The target is survival protein SurA from Enterobacterales: MGWGRIQELPGIFAQALSTAKKGDIVGPIRSGVGFHILKVNDLRGGTQNISVTEVHARHILLKPSPIMNDAQAQAKLEQIAAEIKSGKITFAQAAKTYSEDPGSANQGGDLGWATPTSLTRRSAMR

The starting nanobody, numbered sequentially along its chain: QVKLEESGGGLVQAGGSLRLSCAASGRTSYILYMGWFRQTPGKERELVAAIDWSGGSTHYADSVKGRFTISRDNAKSTVYLQMNSLKPEDTAVYYCAALVGGRGPDYWGPGTQVTVSS

A model of the two together, with the target as the first chain:
Amino acid sequence: MGWGRIQELPGIFAQALSTAKKGDIVGPIRSGVGFHILKVNDLRGGTQNISVTEVHARHILLKPSPIMNDAQAQAKLEQIAAEIKSGKITFAQAAKTYSEDPGSANQGGDLGWATPTSLTRRSAMR
Amino acid sequence: QVKLEESGGGLVQAGGSLRLSCAASGRTSYILYMGWFRQTPGKERELVAAIDWSGGSTHYADSVKGRFTISRDNAKSTVYLQMNSLKPEDTAVYYCAALVGGRGPDYWGPGTQVTVSS
């Protein structure tokens, strides 16, 4: 079970995180289940001896519905991101309050450490 | 975990006004959106108005835009629908709804009848 906590991020997340730095908030990103914003909490690896970069990320998911359509879900996430950037609320607090991902919401949106293999291959070639 | 109660419905002449209230109780700090839907017999519920609970932004069905105003009082966990210039076609059961999480709206009130006579 240890290595199950370090998972490949979905391709849509990995690509959005490809240029992100520690502390960045990225998104909103559309997936099949809704819209996401992500935060890069930390990065590790990618040394001269190790070509793999691991990302510790959090996310917030909002799912469109009859009362909150696609455009409104995006706008709500943009509002939440702005509140986080201004320091009004932390990402973890926002995830506990707003995220509709039952797998991570109560853990502050924590996705754990992940190995975005596609990102690592490009970084290693550079 | 959220309970919704509507009030303020009734009978009114065309051109008149009504104000609906919906009080929320329970875990109201997790509400994302609240709104009003309406339904006539034999038809599907349609969105009337919705409000972003923490942000305050609003949106409306085209048929009510300019006549209805949604607002909220977060301290009282209450959403309101001010209905002006009422028309007979506004006659329906009006339902308060809340989106908290999951797929939804997640919670509904029991509904309140609004009848607009010509």

All structures and outcomes here are computed predictions, not laboratory measurements.

What happens when two glycines in the binder's CDR3 loop gain side chains, in G101V + G102I?

Prediction: The variant is a poorer predicted binder than the start, which remains the incumbent, the best design so far. Both glycines graze target E100, and G102 also grazes target K63. After the swaps no reliable complex emerges. Branched, greasy side chains may suit these charged neighbours badly, or may restrict the loop's shape.

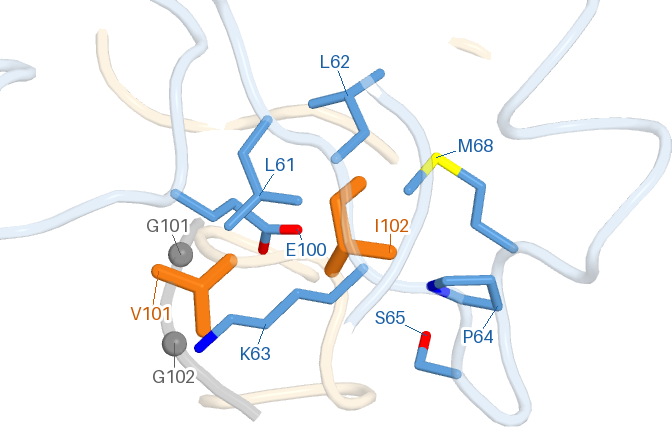
G101V + G102I laid onto the earlier pose near target K63 and E100, with old side chains gray, new ones orange and target residues blue. Each close-up shows one of several predicted models, with close polar atoms joined by dashes; the text follows the consensus of the predictions, so the two can differ.

How does the starting design respond to L99V + R103Q?

Prediction: The pair is computed to be unfavorable. Binder L99 rests against target I67 and M68, while binder R103 lies near the similarly charged target K63. The variant cannot be placed confidently, but shortening the leucine may cost more than removing the repulsion gains.

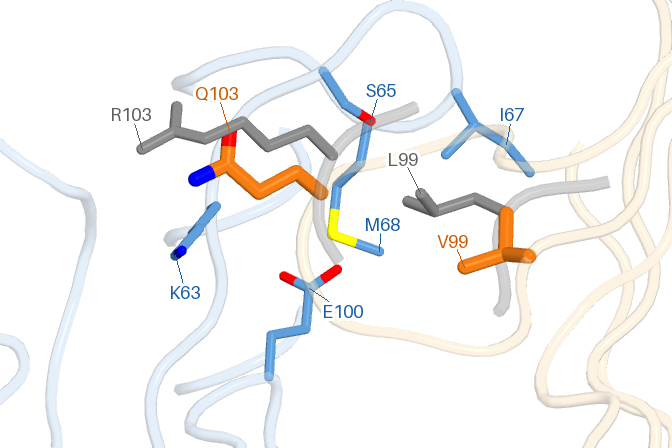
L99V + R103Q with target K63, I67 and M68.

What about L32I + G55H, in CDR1 and CDR2?

Prediction: This variant scores far above the start and becomes the incumbent. Binder residue 32 keeps its packing with target Y98 and E100 and trades target L62 for K76. Where G55 only brushed the target helix, H55 lies against its Q79. Elsewhere, binder G102 gains a backbone-to-backbone hydrogen bond with target S99, and binder P105 stops packing against target I67. The loops plausibly settle into a closer fit, though neither swap can be credited alone.

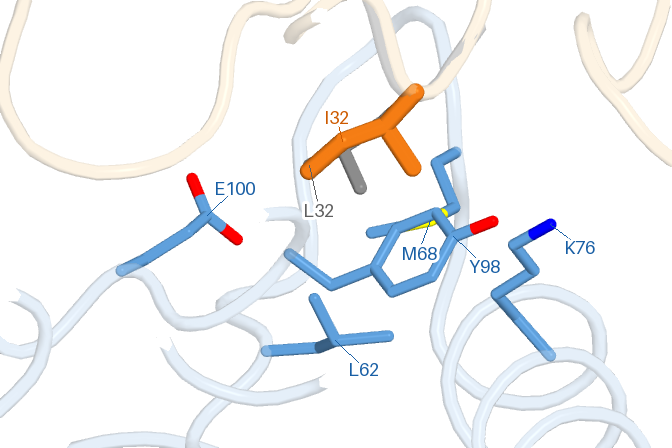
L32I among target L62, K76, Y98 and E100.

With I32 and H55 carried forward, what does Y30R + A97Q do?

Prediction: It gives a better predicted binder, and both swaps join the incumbent. In CDR1, Y30 leaned on target K96 and T97, whereas R30 hydrogen-bonds to the target's K96 backbone and to N106. In CDR3, Q97 packs against target I67, which alanine hardly reached. Binder I32 loses its packing with target K76. Arginine's hydrogen-bond donors and glutamine's extra length may both contribute.

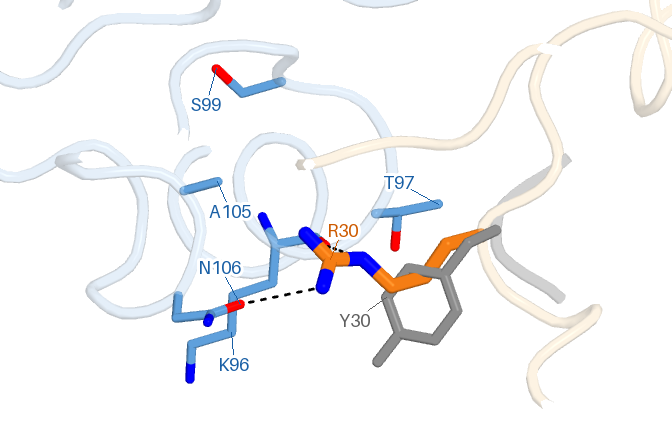
Y30R beside target K96, T97 and N106.

Where does Y33E + G102L take this new incumbent?

Prediction: The variant scores below it. Binder Y33 had covered target I67 and M68, and G102 had bonded to target S99. Now the nanobody docks differently, with E33 hydrogen-bonding to target T90 and L102 making a backbone hydrogen bond to target K96. A carboxylate is probably a poor substitute for a ring on a hydrophobic patch.

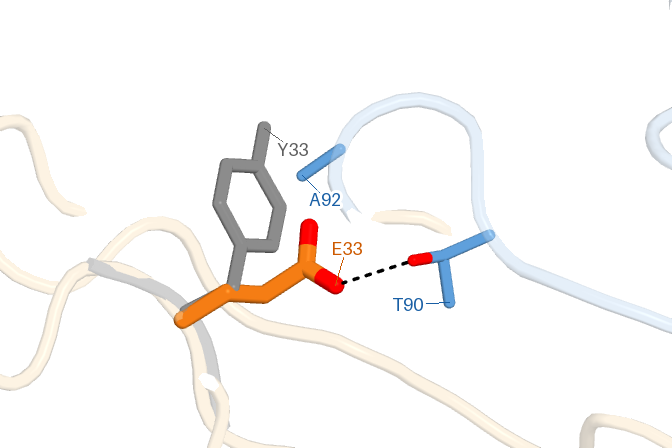
Y33E near target T90 and A92, with the old binder laid onto the new pose.

Suppose tyrosine returns alongside a new phenylalanine: how does R30Y + S54F fare?

Prediction: It is computed to be strongly unfavorable, and no dependable pose is found. The swaps remove the arginine that bonds to target K96 and N106 and the serine that bonds to target K76 and Y98. Earlier designs accommodated Y30, so suspicion falls on the bulky F54, although it is not tested alone.

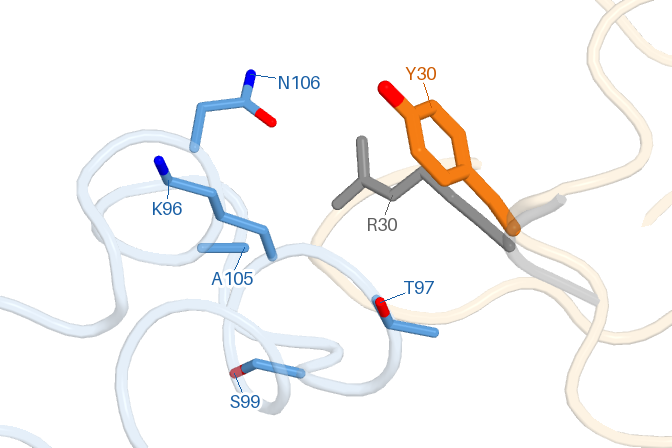
R30Y laid onto the earlier pose near target K96 and N106.

What if one loop gains a glycine and another loses one, in S54G + G102T?

Prediction: The result is a far poorer predicted binder, with uncertain placement. Glycine has no hydroxyl to offer target K76 and Y98, and threonine may distort the binder backbone that pairs with target S99.

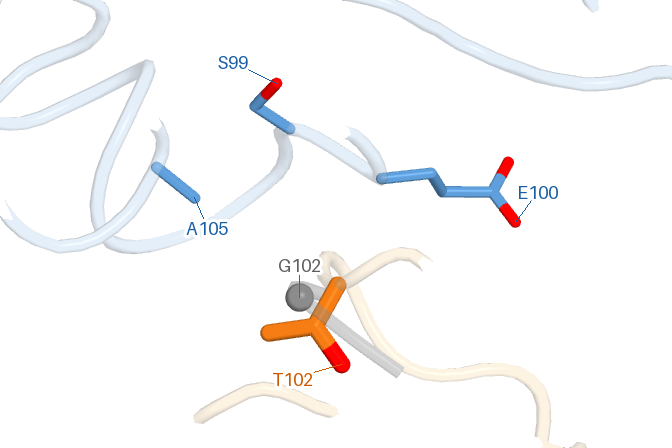
G102T laid onto the earlier pose by target S99 and E100.

How do the larger side chains of D52Y + P105M compare?

Prediction: They score far below the incumbent. Binder D52 forms a salt bridge with target K76, while P105 only skims target S65 and E100. There is no trustworthy new pose to inspect, but losing the lysine's negative partner is a plausible cause.

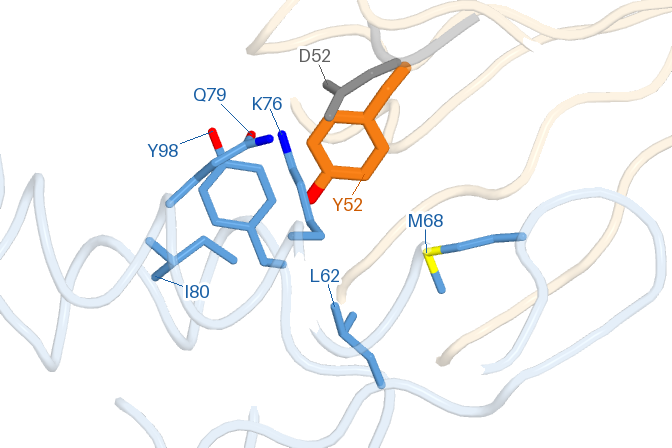
D52Y laid onto the earlier pose among target K76, Q79 and Y98.

What comes of restoring an alanine in Q97A + G102T?

Prediction: The combination is computed to be highly unfavorable. Packing between binder residue 97 and target I67 dwindles to a light touch, as does the backbone hydrogen bond between binder residue 102 and target S99. Binder I32 regains packing with target K76, apparently too little to offset two loosened CDR3 contacts.

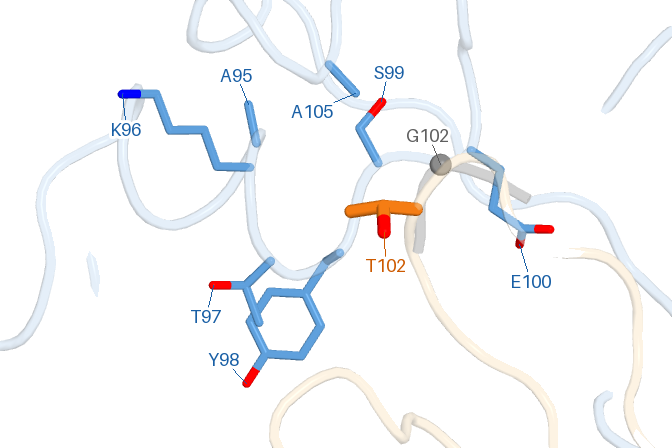
G102T beside target Y98, S99 and E100.

How does a charge reversal in CDR1 play out in R30D + M34L?

Prediction: The variant falls far below the incumbent. The nanobody sits differently, and neither new residue keeps a consistent contact. Binder M34 had only grazed target I67, so the likelier loss is R30, whose hydrogen bond to the target's K96 backbone a short, acidic side chain is ill suited to replace.

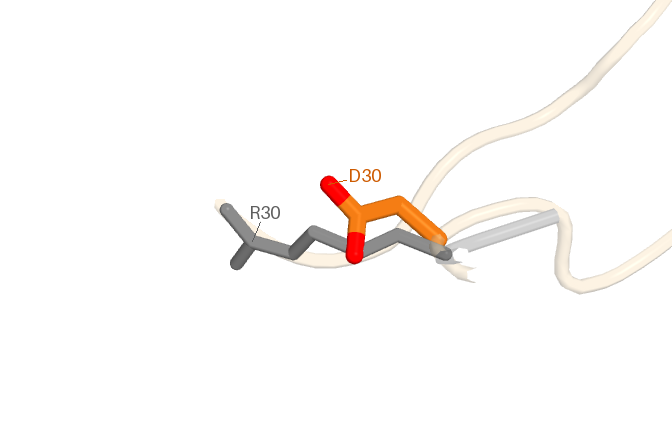
R30D with the old binder laid onto the new pose and no target residue close enough to draw.

What if the aspartate moves along CDR2, through D52G + S54D?

Prediction: This is a much poorer predicted binder, with no convincing pose. The loop keeps its net charge but gives up both the D52 side chain that pairs with target K76 and the serine that bonds to target K76 and Y98. The placement of these groups seems to matter beyond their total charge.

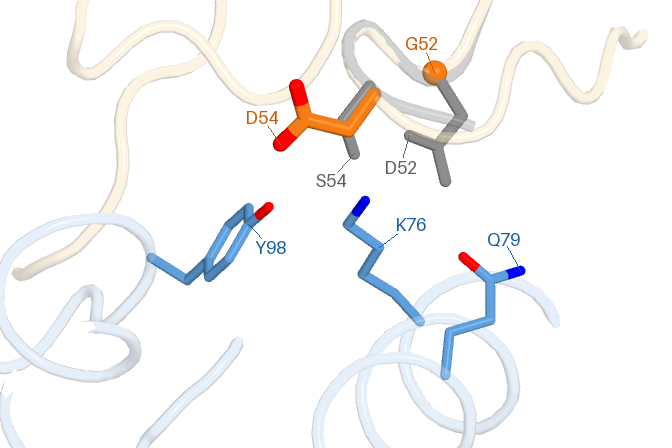
D52G + S54D laid onto the earlier pose near target K76, Q79 and Y98.

What would you expect of Y33G + G102E?

Prediction: It scores far below the incumbent. In an altered pose, G33 finds no lasting partner, where tyrosine had covered target I67 and M68. Binder E102 merely brushes target K96 and N106 in place of the bond to target S99. Losing the ring and the backbone pairing together probably unseats the binder.

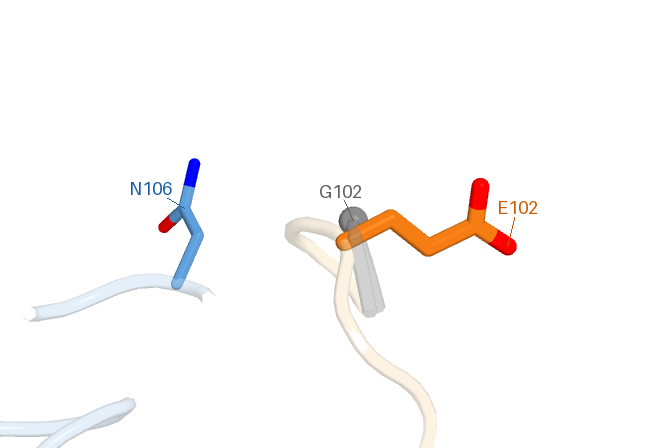
G102E near target N106, with the old binder laid onto the new pose.

And two new rings, in M34Y + G102H?

Prediction: These swaps are computed to be very unfavorable. Binder M34 scarcely meets target I67, while G102 lies backbone to backbone with target S99. Either ring might crowd its surroundings, but without a credible pose the contacts cannot settle the cause.

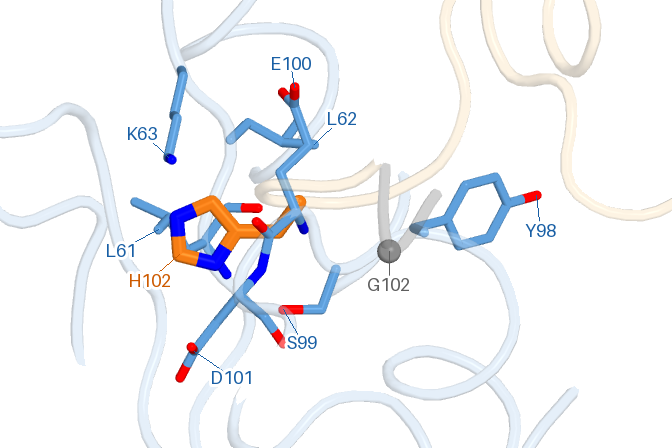
G102H laid onto the earlier pose near target K63, S99 and E100.

How does the chemically conservative pair S54T + L99I perform?

Prediction: It makes a far poorer predicted binder. The docking changes: T54 has no stable contact to replace serine's bonds with target K76 and Y98, and binder residue 99 leaves target I67 and M68 for T90 and Q93. Both new side chains branch next to the backbone, which the original fit may not tolerate.

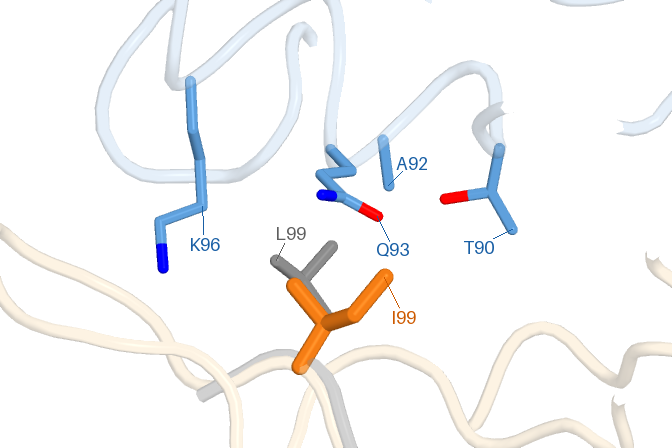
L99I near target T90 and Q93, with the old binder laid onto the new pose.

What follows from exchanging both CDR2 histidines, in H55N + H59L?

Prediction: The variant scores far below the incumbent. The pose shifts, and binder residue 55 trades packing against target Q79 for a hydrogen bond to target D42. Binder H59 had packed against and hydrogen-bonded to target Q72, whereas L59 holds no regular contact. Binder S54 also loses its bond to target Y98, suggesting that one or both histidines help align CDR2.

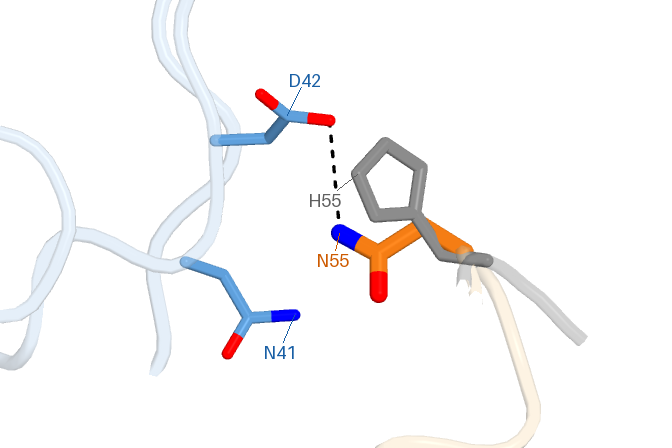
H55N near target N41 and D42, with the old binder laid onto the new pose.

Where does R30T + H55L land?

Prediction: It is computed to be strongly unfavorable, and its pose is unresolved. Threonine is probably too short to reproduce arginine's bonds to target K96 and N106, and leucine may suit the polar target Q79 less well than histidine does.

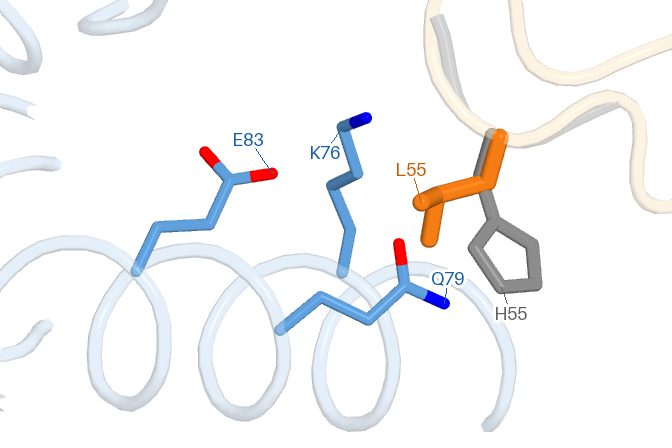
H55L laid onto the earlier pose beside target K76, Q79 and E83.

The best design overall carries Y30R + L32I + G55H + A97Q. It is a far better predicted binder than the start, with a confidently modelled interface.

Its sequence is: QVKLEESGGGLVQAGGSLRLSCAASGRTSRIIYMGWFRQTPGKERELVAAIDWSHGSTHYADSVKGRFTISRDNAKSTVYLQMNSLKPEDTAVYYCQALVGGRGPDYWGPGTQVTVSS

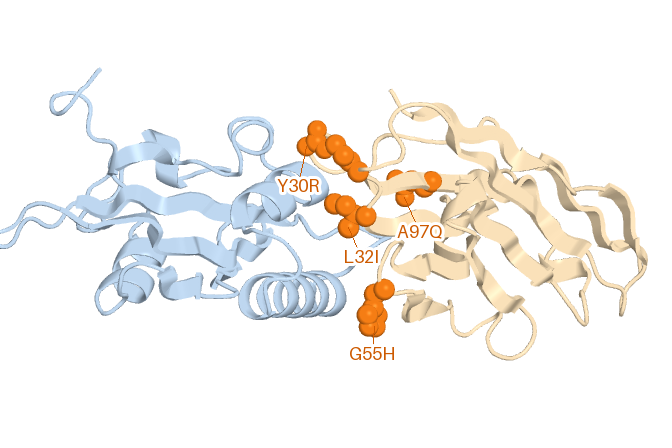
The whole final complex, with the target pale blue, the binder pale orange and side chains that differ from the start as orange spheres.

What, then, does SurA want from a binder? The predictions favor covering the target's hydrophobic I67 and M68 with an aromatic Y33 and an aliphatic L99, while framework F37 meets target P66 and I67 and the long Q97 also reaches I67. Around the neighbouring helix they favor precisely placed polar groups: an acidic D52 for target K76, a small hydroxyl at S54 for target K76 and Y98, and histidines at 55 and 59 for target Q79 and Q72. Binder I32 supplies packing against target Y98, R30 offers a long hydrogen-bond donor to the target's K96 backbone and N106, and G102 pairs with the backbone of target S99.

The predictions disfavor variants that add a side chain at binder position 102, remove the ring at 33, shorten R30, or replace D52, S54, L99 or the CDR2 histidines. Because every swap comes paired with another, these preferences for individual positions remain inferences.